Client: The target is protein E6 from Alphapapillomavirus 2.

Target sequence: MAVAMSMDANCPKNIFLLCRNTGIGFDDLRLHCIFCTKQLTTTELQAFALRELNVVWRRGAPYGACARCLLVEGIARRLKYWEYSYYVSGVEEETKQSIDTQQIRCYMCHKPLVKEEKDRHRNEKRRLHKISGHWRGSCQYCWSRCTVRIPR

Starting minibinder: KPELRKKLVEIAQEGQELMNKLDKAIDKENEKMQKNGASKKEFLEAQKKIKRDYLKELPYYRDELQKYFEKII

The two are predicted to dock like this:
Amino acid sequence: MAVAMSMDANCPKNIFLLCRNTGIGFDDLRLHCIFCTKQLTTTELQAFALRELNVVWRRGAPYGACARCLLVEGIARRLKYWEYSYYVSGVEEETKQSIDTQQIRCYMCHKPLVKEEKDRHRNEKRRLHKISGHWRGSCQYCWSRCTVRIPR
Amino acid sequence: KPELRKKLVEIAQEGQELMNKLDKAIDKENEKMQKNGASKKEFLEAQKKIKRDYLKELPYYRDELQKYFEKII
Repeated sequence: MAVAMSMDANCPKNIFLLCRNTGIGFDDLRLHCIFCTKQLTTTELQAFALRELNVVWRRGAPYGACARCLLVEGIARRLKYWEYSYYVSGVEEETKQSIDTQQIRCYMCHKPLVKEEKDRHRNEKRRLHKISGHWRGSCQYCWSRCTVRIPR
Repeated sequence: KPELRKKLVEIAQEGQELMNKLDKAIDKENEKMQKNGASKKEFLEAQKKIKRDYLKELPYYRDELQKYFEKII
């Protein structure tokens, strides 16, 4: 039966744990976008995993998000929930934590920033942005402030 | 929901340009405030004013799926 995936209450948010629990290889995993319902392409599935994004569960079924919807929804949230911005040292003072120990995601592509990307904000004095209570920055791929086109 | 989603896409396209303008306006203001020795309080208050000027008239849309975005990231 198709719902014979584990009757456990375990709805893993980690995509690799999902693959392990279902016995489906990552290359064979079929995941749909929670926002637009389209199946993620192989490239989008790989990007979802690389960005350490979480599987979400709706009515017992797992979903991810495609690249277009991640971009659109992220911009919409930034418009609605942007609070303020501040330099790295001020963020560290406010949170009482080094930025190195905090997960800071890119506000455009949503991947976690690596140490070098966090250092770049400090060294080049680029502000971090507080959006819906979370500090966000720019990864190396999104560092330019160019207007990005919304994919069709 | 298709009409709501279409409106969200249009807002996002305009929003990207607007957020870039907001960010540049804040950069310009911060350069002036640094030269004048402004405090953190003054810096944040200036941002609040710039935010109101740039974002006050955006239509509010709430997609019932927005809660899943928070769970995804």

Consultant: All structures and effects on binding discussed here are computed predictions, not laboratory measurements.

Client: What does Q47N+R62K do to the starting binder?

Consultant: Q47, in binder helix 2, rests against target W82 and hydrogen-bonds to the backbone and side chain of target S85; binder R62 has no steady partner. Predicted binding is greatly reduced. N47 only grazes those residues and K62 stays free, so the shorter amide probably cannot reach its partners, though the edits are not separated.

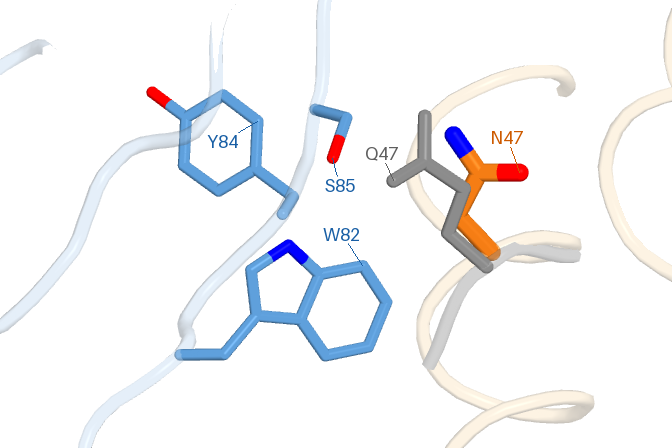
Q47N beside target W82, Y84 and S85, with the old side chain gray, the new one orange and target residues blue. Each close-up shows one of several predicted models, with close polar atoms joined by dashes; some don't hold up in repeat predictions, and the text doesn't count them.

Client: And L22M, in helix 1?

Consultant: L22 lies against target W82. This design is superior by the score and becomes the working design. M22 only brushes target R78, while binder R5 moves away from the like charge of target R68. The local contacts do not explain the gain.

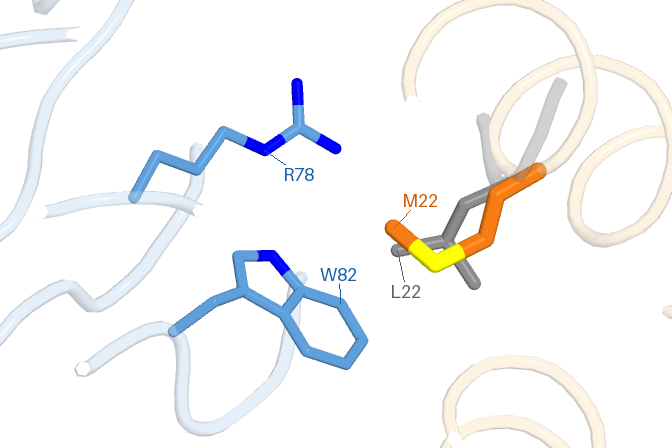
L22M near target R78 and W82.

Client: With M22 in place, how does Q13T+L58I fare?

Consultant: Q13 in helix 1 touches target I150, and L58 in a loop touches target L79. Predicted binding is essentially unchanged, so neither edit is kept. T13 makes only faint contact, while I58 still meets L79, apparently serving as an equivalent hydrophobic group.

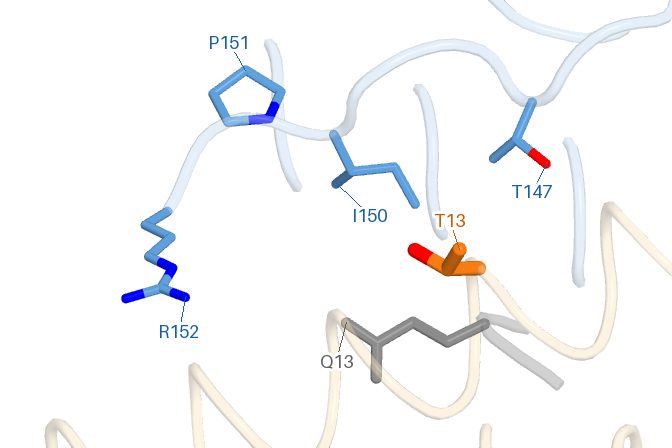
Q13T with target T147, I150, P151 and R152.

Client: What about D27Y?

Consultant: D27, in helix 1, forms salt bridges with target R127 and R145. The edit is predicted to be tolerated, but is not carried forward. Y27 leans on R127 and the binder shifts position, so new packing may offset the lost charge pairs.

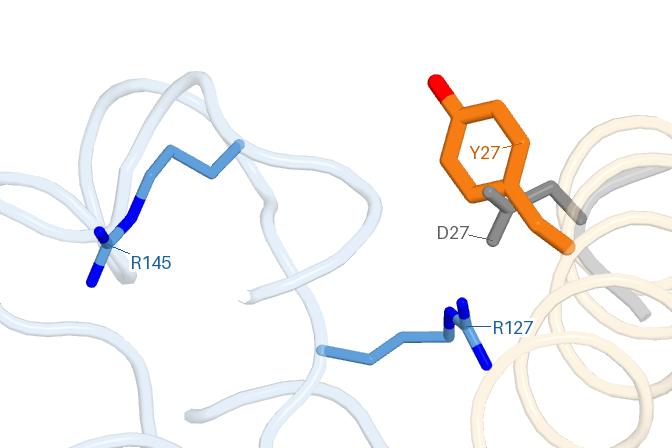
D27Y beside target R127 and R145.

Client: What happens with R5E+Q16K, both in helix 1?

Consultant: R5 touches target F35 and pairs with target E73; Q16 contacts target I75 and hydrogen-bonds to the backbone of target V148. The score is about level, and the working design stands. E5 pairs with target K38 and R68, while K16 retains the glutamine's contacts and adds target M108. One set of charge partners seems to substitute for another.

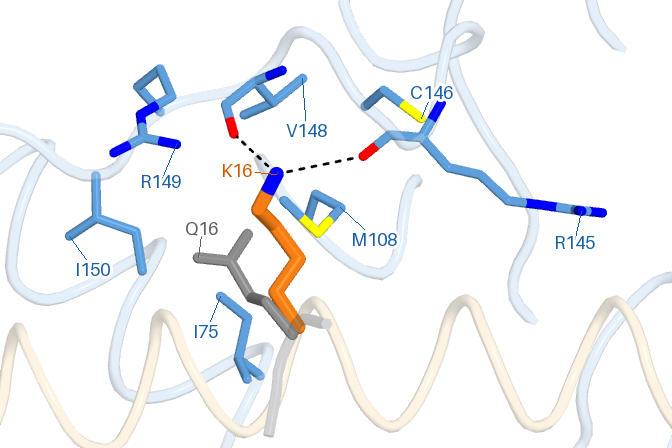
Q16K among target I75, M108 and V148.

Client: And I11V+I26E, in the same helix?

Consultant: I11 just grazes target L79, whereas I26 nestles against target W82 and R127. The modelled interface deteriorates. V11 changes little. E26 still touches W82 and forms a salt bridge with R127, but binder D23 loses its bonds to that arginine, suggesting that the new acid competes with an existing one.

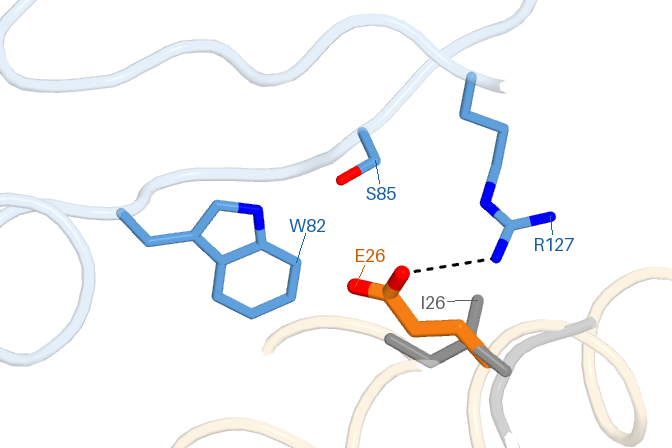
I26E with target W82, S85 and R127.

Client: How about L58F+E70R?

Consultant: L58 meets target L79, and E70 in helix 3 forms a salt bridge with target R77. Predicted binding stays about the same, and both edits are left behind. F58 preserves the L79 contact, while R70 puts a positive charge near R77. That salt bridge therefore looks dispensable, unless the phenylalanine compensates.

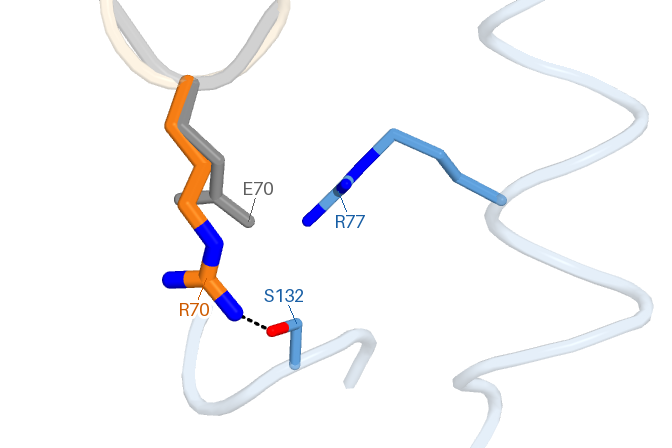
E70R near target R77 and S132.

Client: What does L65M do?

Consultant: L65, in helix 3, sits against target F35. Methionine is predicted to be tolerated, without displacing the working design. It touches the same ring, so either flexible hydrophobic side chain seems adequate.

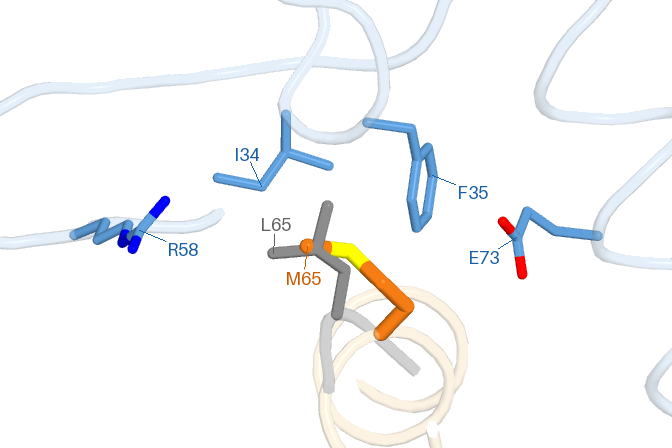
L65M among target I34, F35, R58 and E73.

Client: And Q13L+F43W?

Consultant: Q13 contacts target I150, while F43 in helix 2 has no consistent contact in the working design. The result is far inferior by the score. L13 still meets I150, and W43 reaches target S85, Y86, Y87 and R127, but binder R5, V9 and F69 each lose packing. The bulky indole may disturb how the binder sits, although neither edit is isolated.

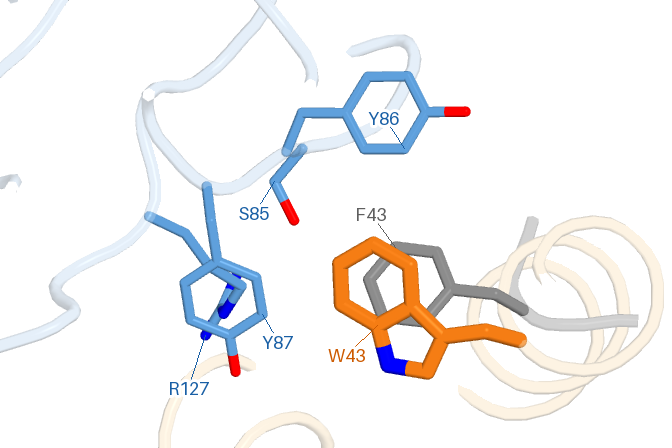
F43W with target S85, Y86, Y87 and R127.

Client: What about Q47M alone?

Consultant: Q47 holds target S85 through hydrogen bonds and lies against target W82. Predicted binding is reduced. M47 contacts target W82 and Y84 but cannot reproduce those bonds. Together with the asparagine design, this suggests that the site needs both the reach and the polar tip of glutamine.

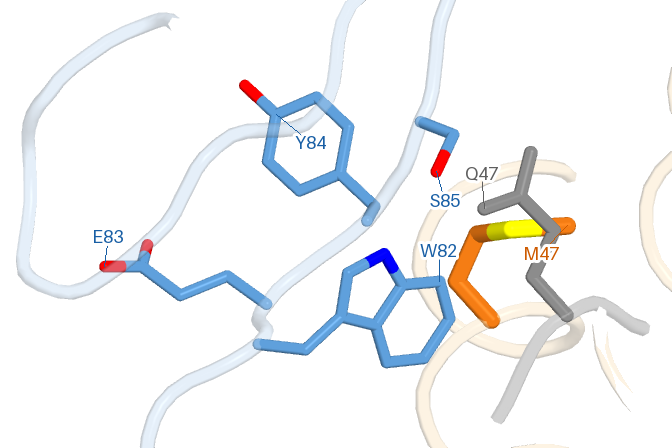
Q47M beside target W82, E83, Y84 and S85.

Client: How does V9Y fare?

Consultant: V9, in helix 1, touches target V72. The modelled interface holds about steady, and valine stays. Y9 spreads across target R68, V72 and I150, so there appears to be room for a ring but little reward for it.

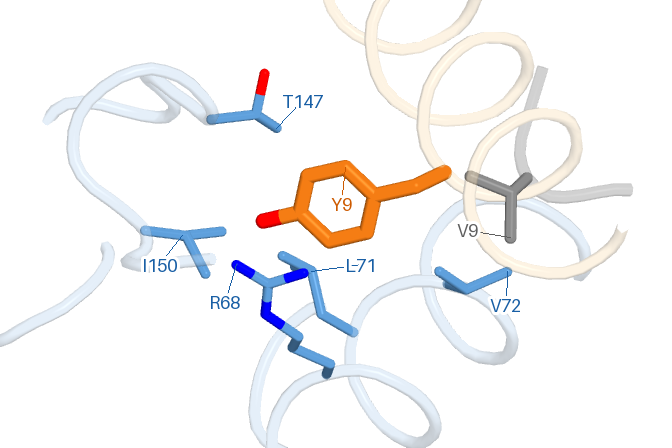
V9Y among target R68, V72 and I150.

Client: And Q34G+Y60D?

Consultant: Q34 in helix 1 only brushes target K125, as Y60 in a loop does target K80. Predicted binding is effectively unchanged, and the edits are not kept. Neither replacement has a steady partner; the original contacts probably contribute little.

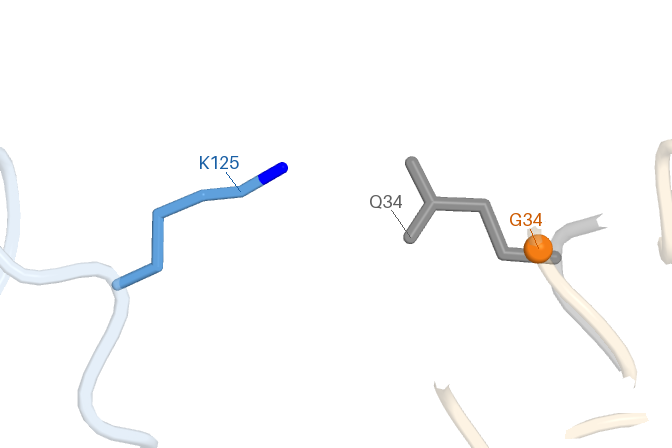
Q34G near target K125.

Client: What comes of D27E+F69N?

Consultant: D27 pairs with target R127 and R145, and F69 in helix 3 lies among target F35, E73, R77 and H110. The combination is predicted to be tolerated, but is not adopted. E27 keeps the R127 bridge, while N69 makes only glancing contacts. The contacts do not explain why losing the ring's packing costs so little.

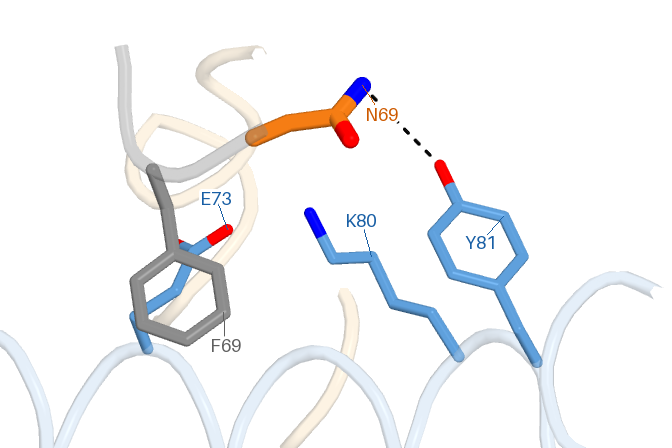
F69N with target E73, K80 and Y81, the old binder overlaid on the new pose.

Client: What about M19F+L44R?

Consultant: M19 in helix 1 contacts target R78 and Y107; L44 in helix 2 contacts target Y84. The modelled interface improves, and both edits join L22M in the working design. F19 keeps the old contacts and adds target L79 and W82. R44 retains Y84 and adds packing and a hydrogen bond with target Y86. A better-filled hydrophobic patch, the new bond, or both could be responsible.

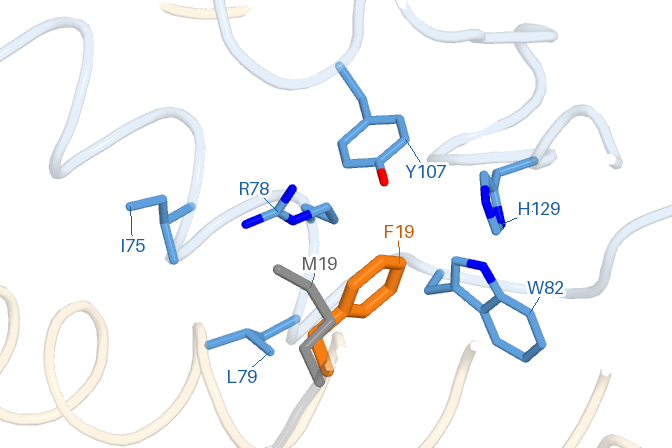
M19F among target R78, L79, W82 and Y107.

Client: On that background, what does R5E+I73Q do?

Consultant: R5 pairs with target E73 near the like charge of target R68. The binder's terminal I73 rests on target H110, its backbone hydrogen-bonded to target R105. The edits are predicted to be damaging. E5 pairs with target K38 and R68, Q73 merely skims target F35, and the binder shifts. Since R5E is tolerated alongside Q16K, the lost terminal anchor is the likelier cause.

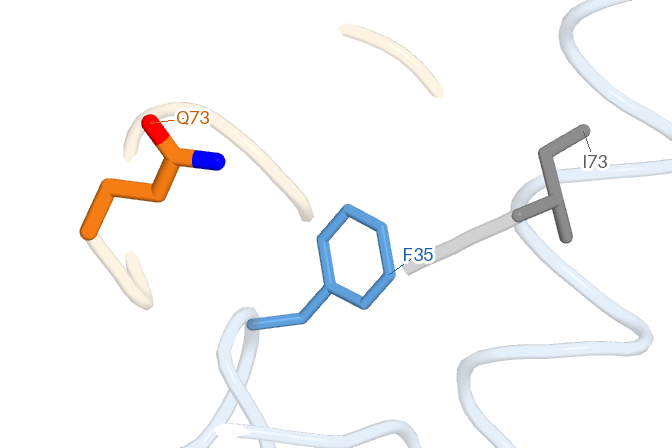
I73Q near target F35, the old binder overlaid on the new pose.

Client: And K21A+R62Y?

Consultant: Neither K21 in helix 1 nor R62 in a loop consistently touches the target. Predicted binding is about unchanged, so the working design remains. A21 and Y62 find no steady partners either, which probably explains the indifference.

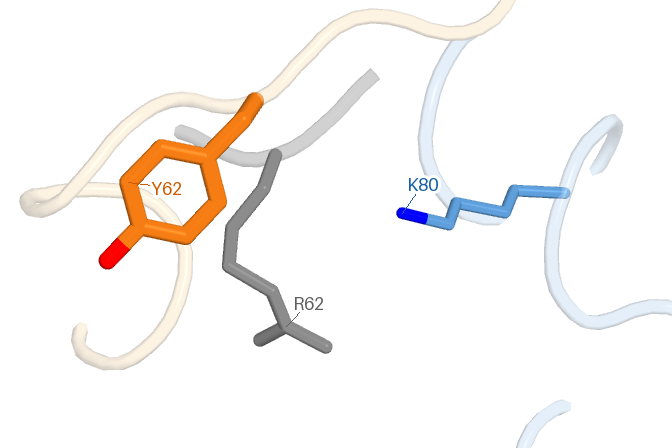
R62Y near target K80.

Client: How does K40L+F69Q fare?

Consultant: K40, in helix 2, touches target Y86 and forms a salt bridge with target E93. F69 is now surrounded by target F35, L70, E73, G74, R77 and H110. This design is inferior by the score. L40 still packs there but loses the charge pair, and Q69 leaves the ring's site for target Y81. Either loss may matter, but the tolerated design containing F69N cautions against blaming the ring alone.

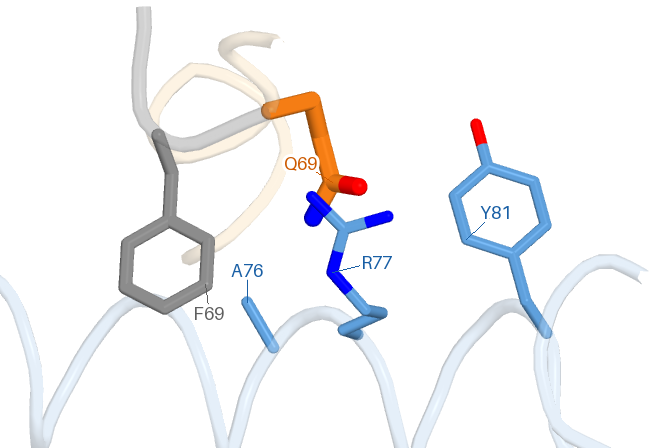
F69Q with target A76, R77 and Y81, the old binder overlaid on the new pose.

Client: What about K51V?

Consultant: K51, in helix 2, lies along target W82 and hydrogen-bonds to its backbone. The modelled interface deteriorates. V51 still touches the tryptophan but has no side-chain donor, pointing to the missing hydrogen bond as the likely cost.

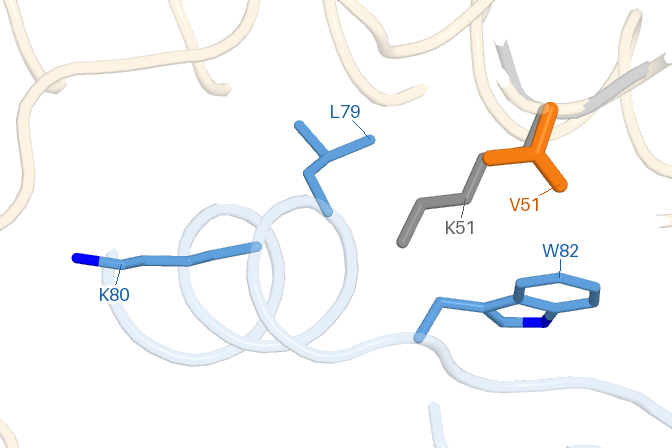
K51V beside target L79, K80 and W82.

Client: And K51H?

Consultant: It replaces the same lysine, with its packing and backbone bond to target W82. Predicted binding is reduced here too. H51 stays against W82 but bonds to target R127 instead, and the binder shifts. Both replacements lose the backbone bond, which seems to depend on lysine's long reach.

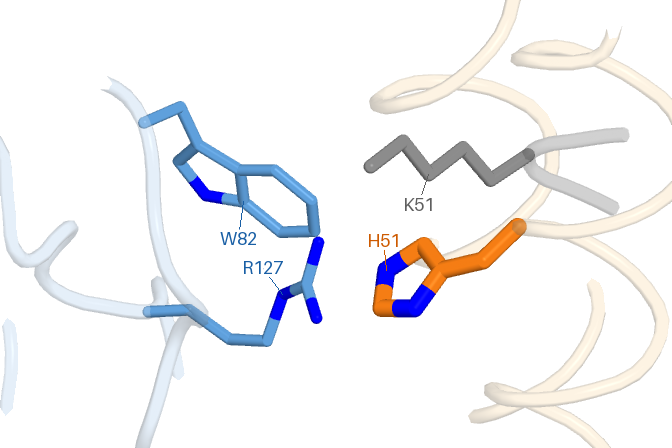
K51H with target W82 and R127, the old binder overlaid on the new pose.

Client: Which design is best overall?

Consultant: The one carrying L22M+M19F+L44R. It is far superior to the start by the score, and its interface is predicted with confidence.

Final sequence: KPELRKKLVEIAQEGQELFNKMDKAIDKENEKMQKNGASKKEFREAQKKIKRDYLKELPYYRDELQKYFEKII

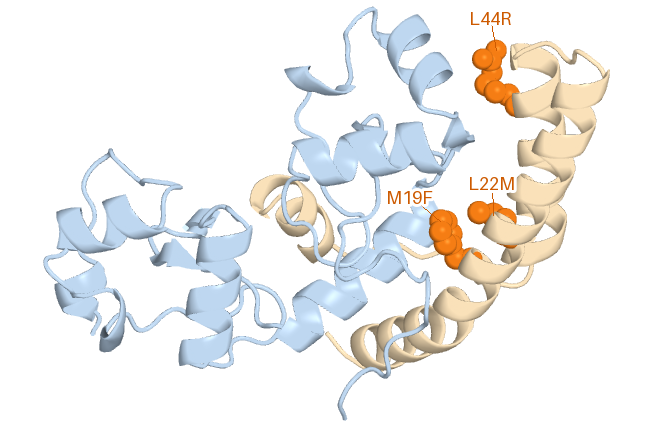
The whole final complex, with the target pale blue, the binder pale orange, and the side chains from L22M+M19F+L44R as orange spheres.

Client: So what does this target want from a binder?

Consultant: The predictions favor hydrophobic packing around target W82, bordered by precisely placed hydrogen bonds. Binder F19, M22 and I26 supply the packing. The clearest requirements are long polar side chains in helix 2: Q47 for target S85 and K51 for the backbone of target W82. An aromatic at binder position 19 and an arginine at 44, reaching target Y86, are favored as a pair.

On less direct evidence, the predictions also favor keeping binder D23 paired with target R127, K40 with target E93, and a hydrophobic I73 against target H110. The case for binder F69 is mixed, while positions 9, 27, 58 and 65 accept the replacements tried without gain.

They argue against shortening binder residues 47 or 51 or removing their donors, and probably against an acid at 26 or tryptophan at 43. Extra contacts alone do not guarantee better predicted binding, especially when existing ones are lost in exchange.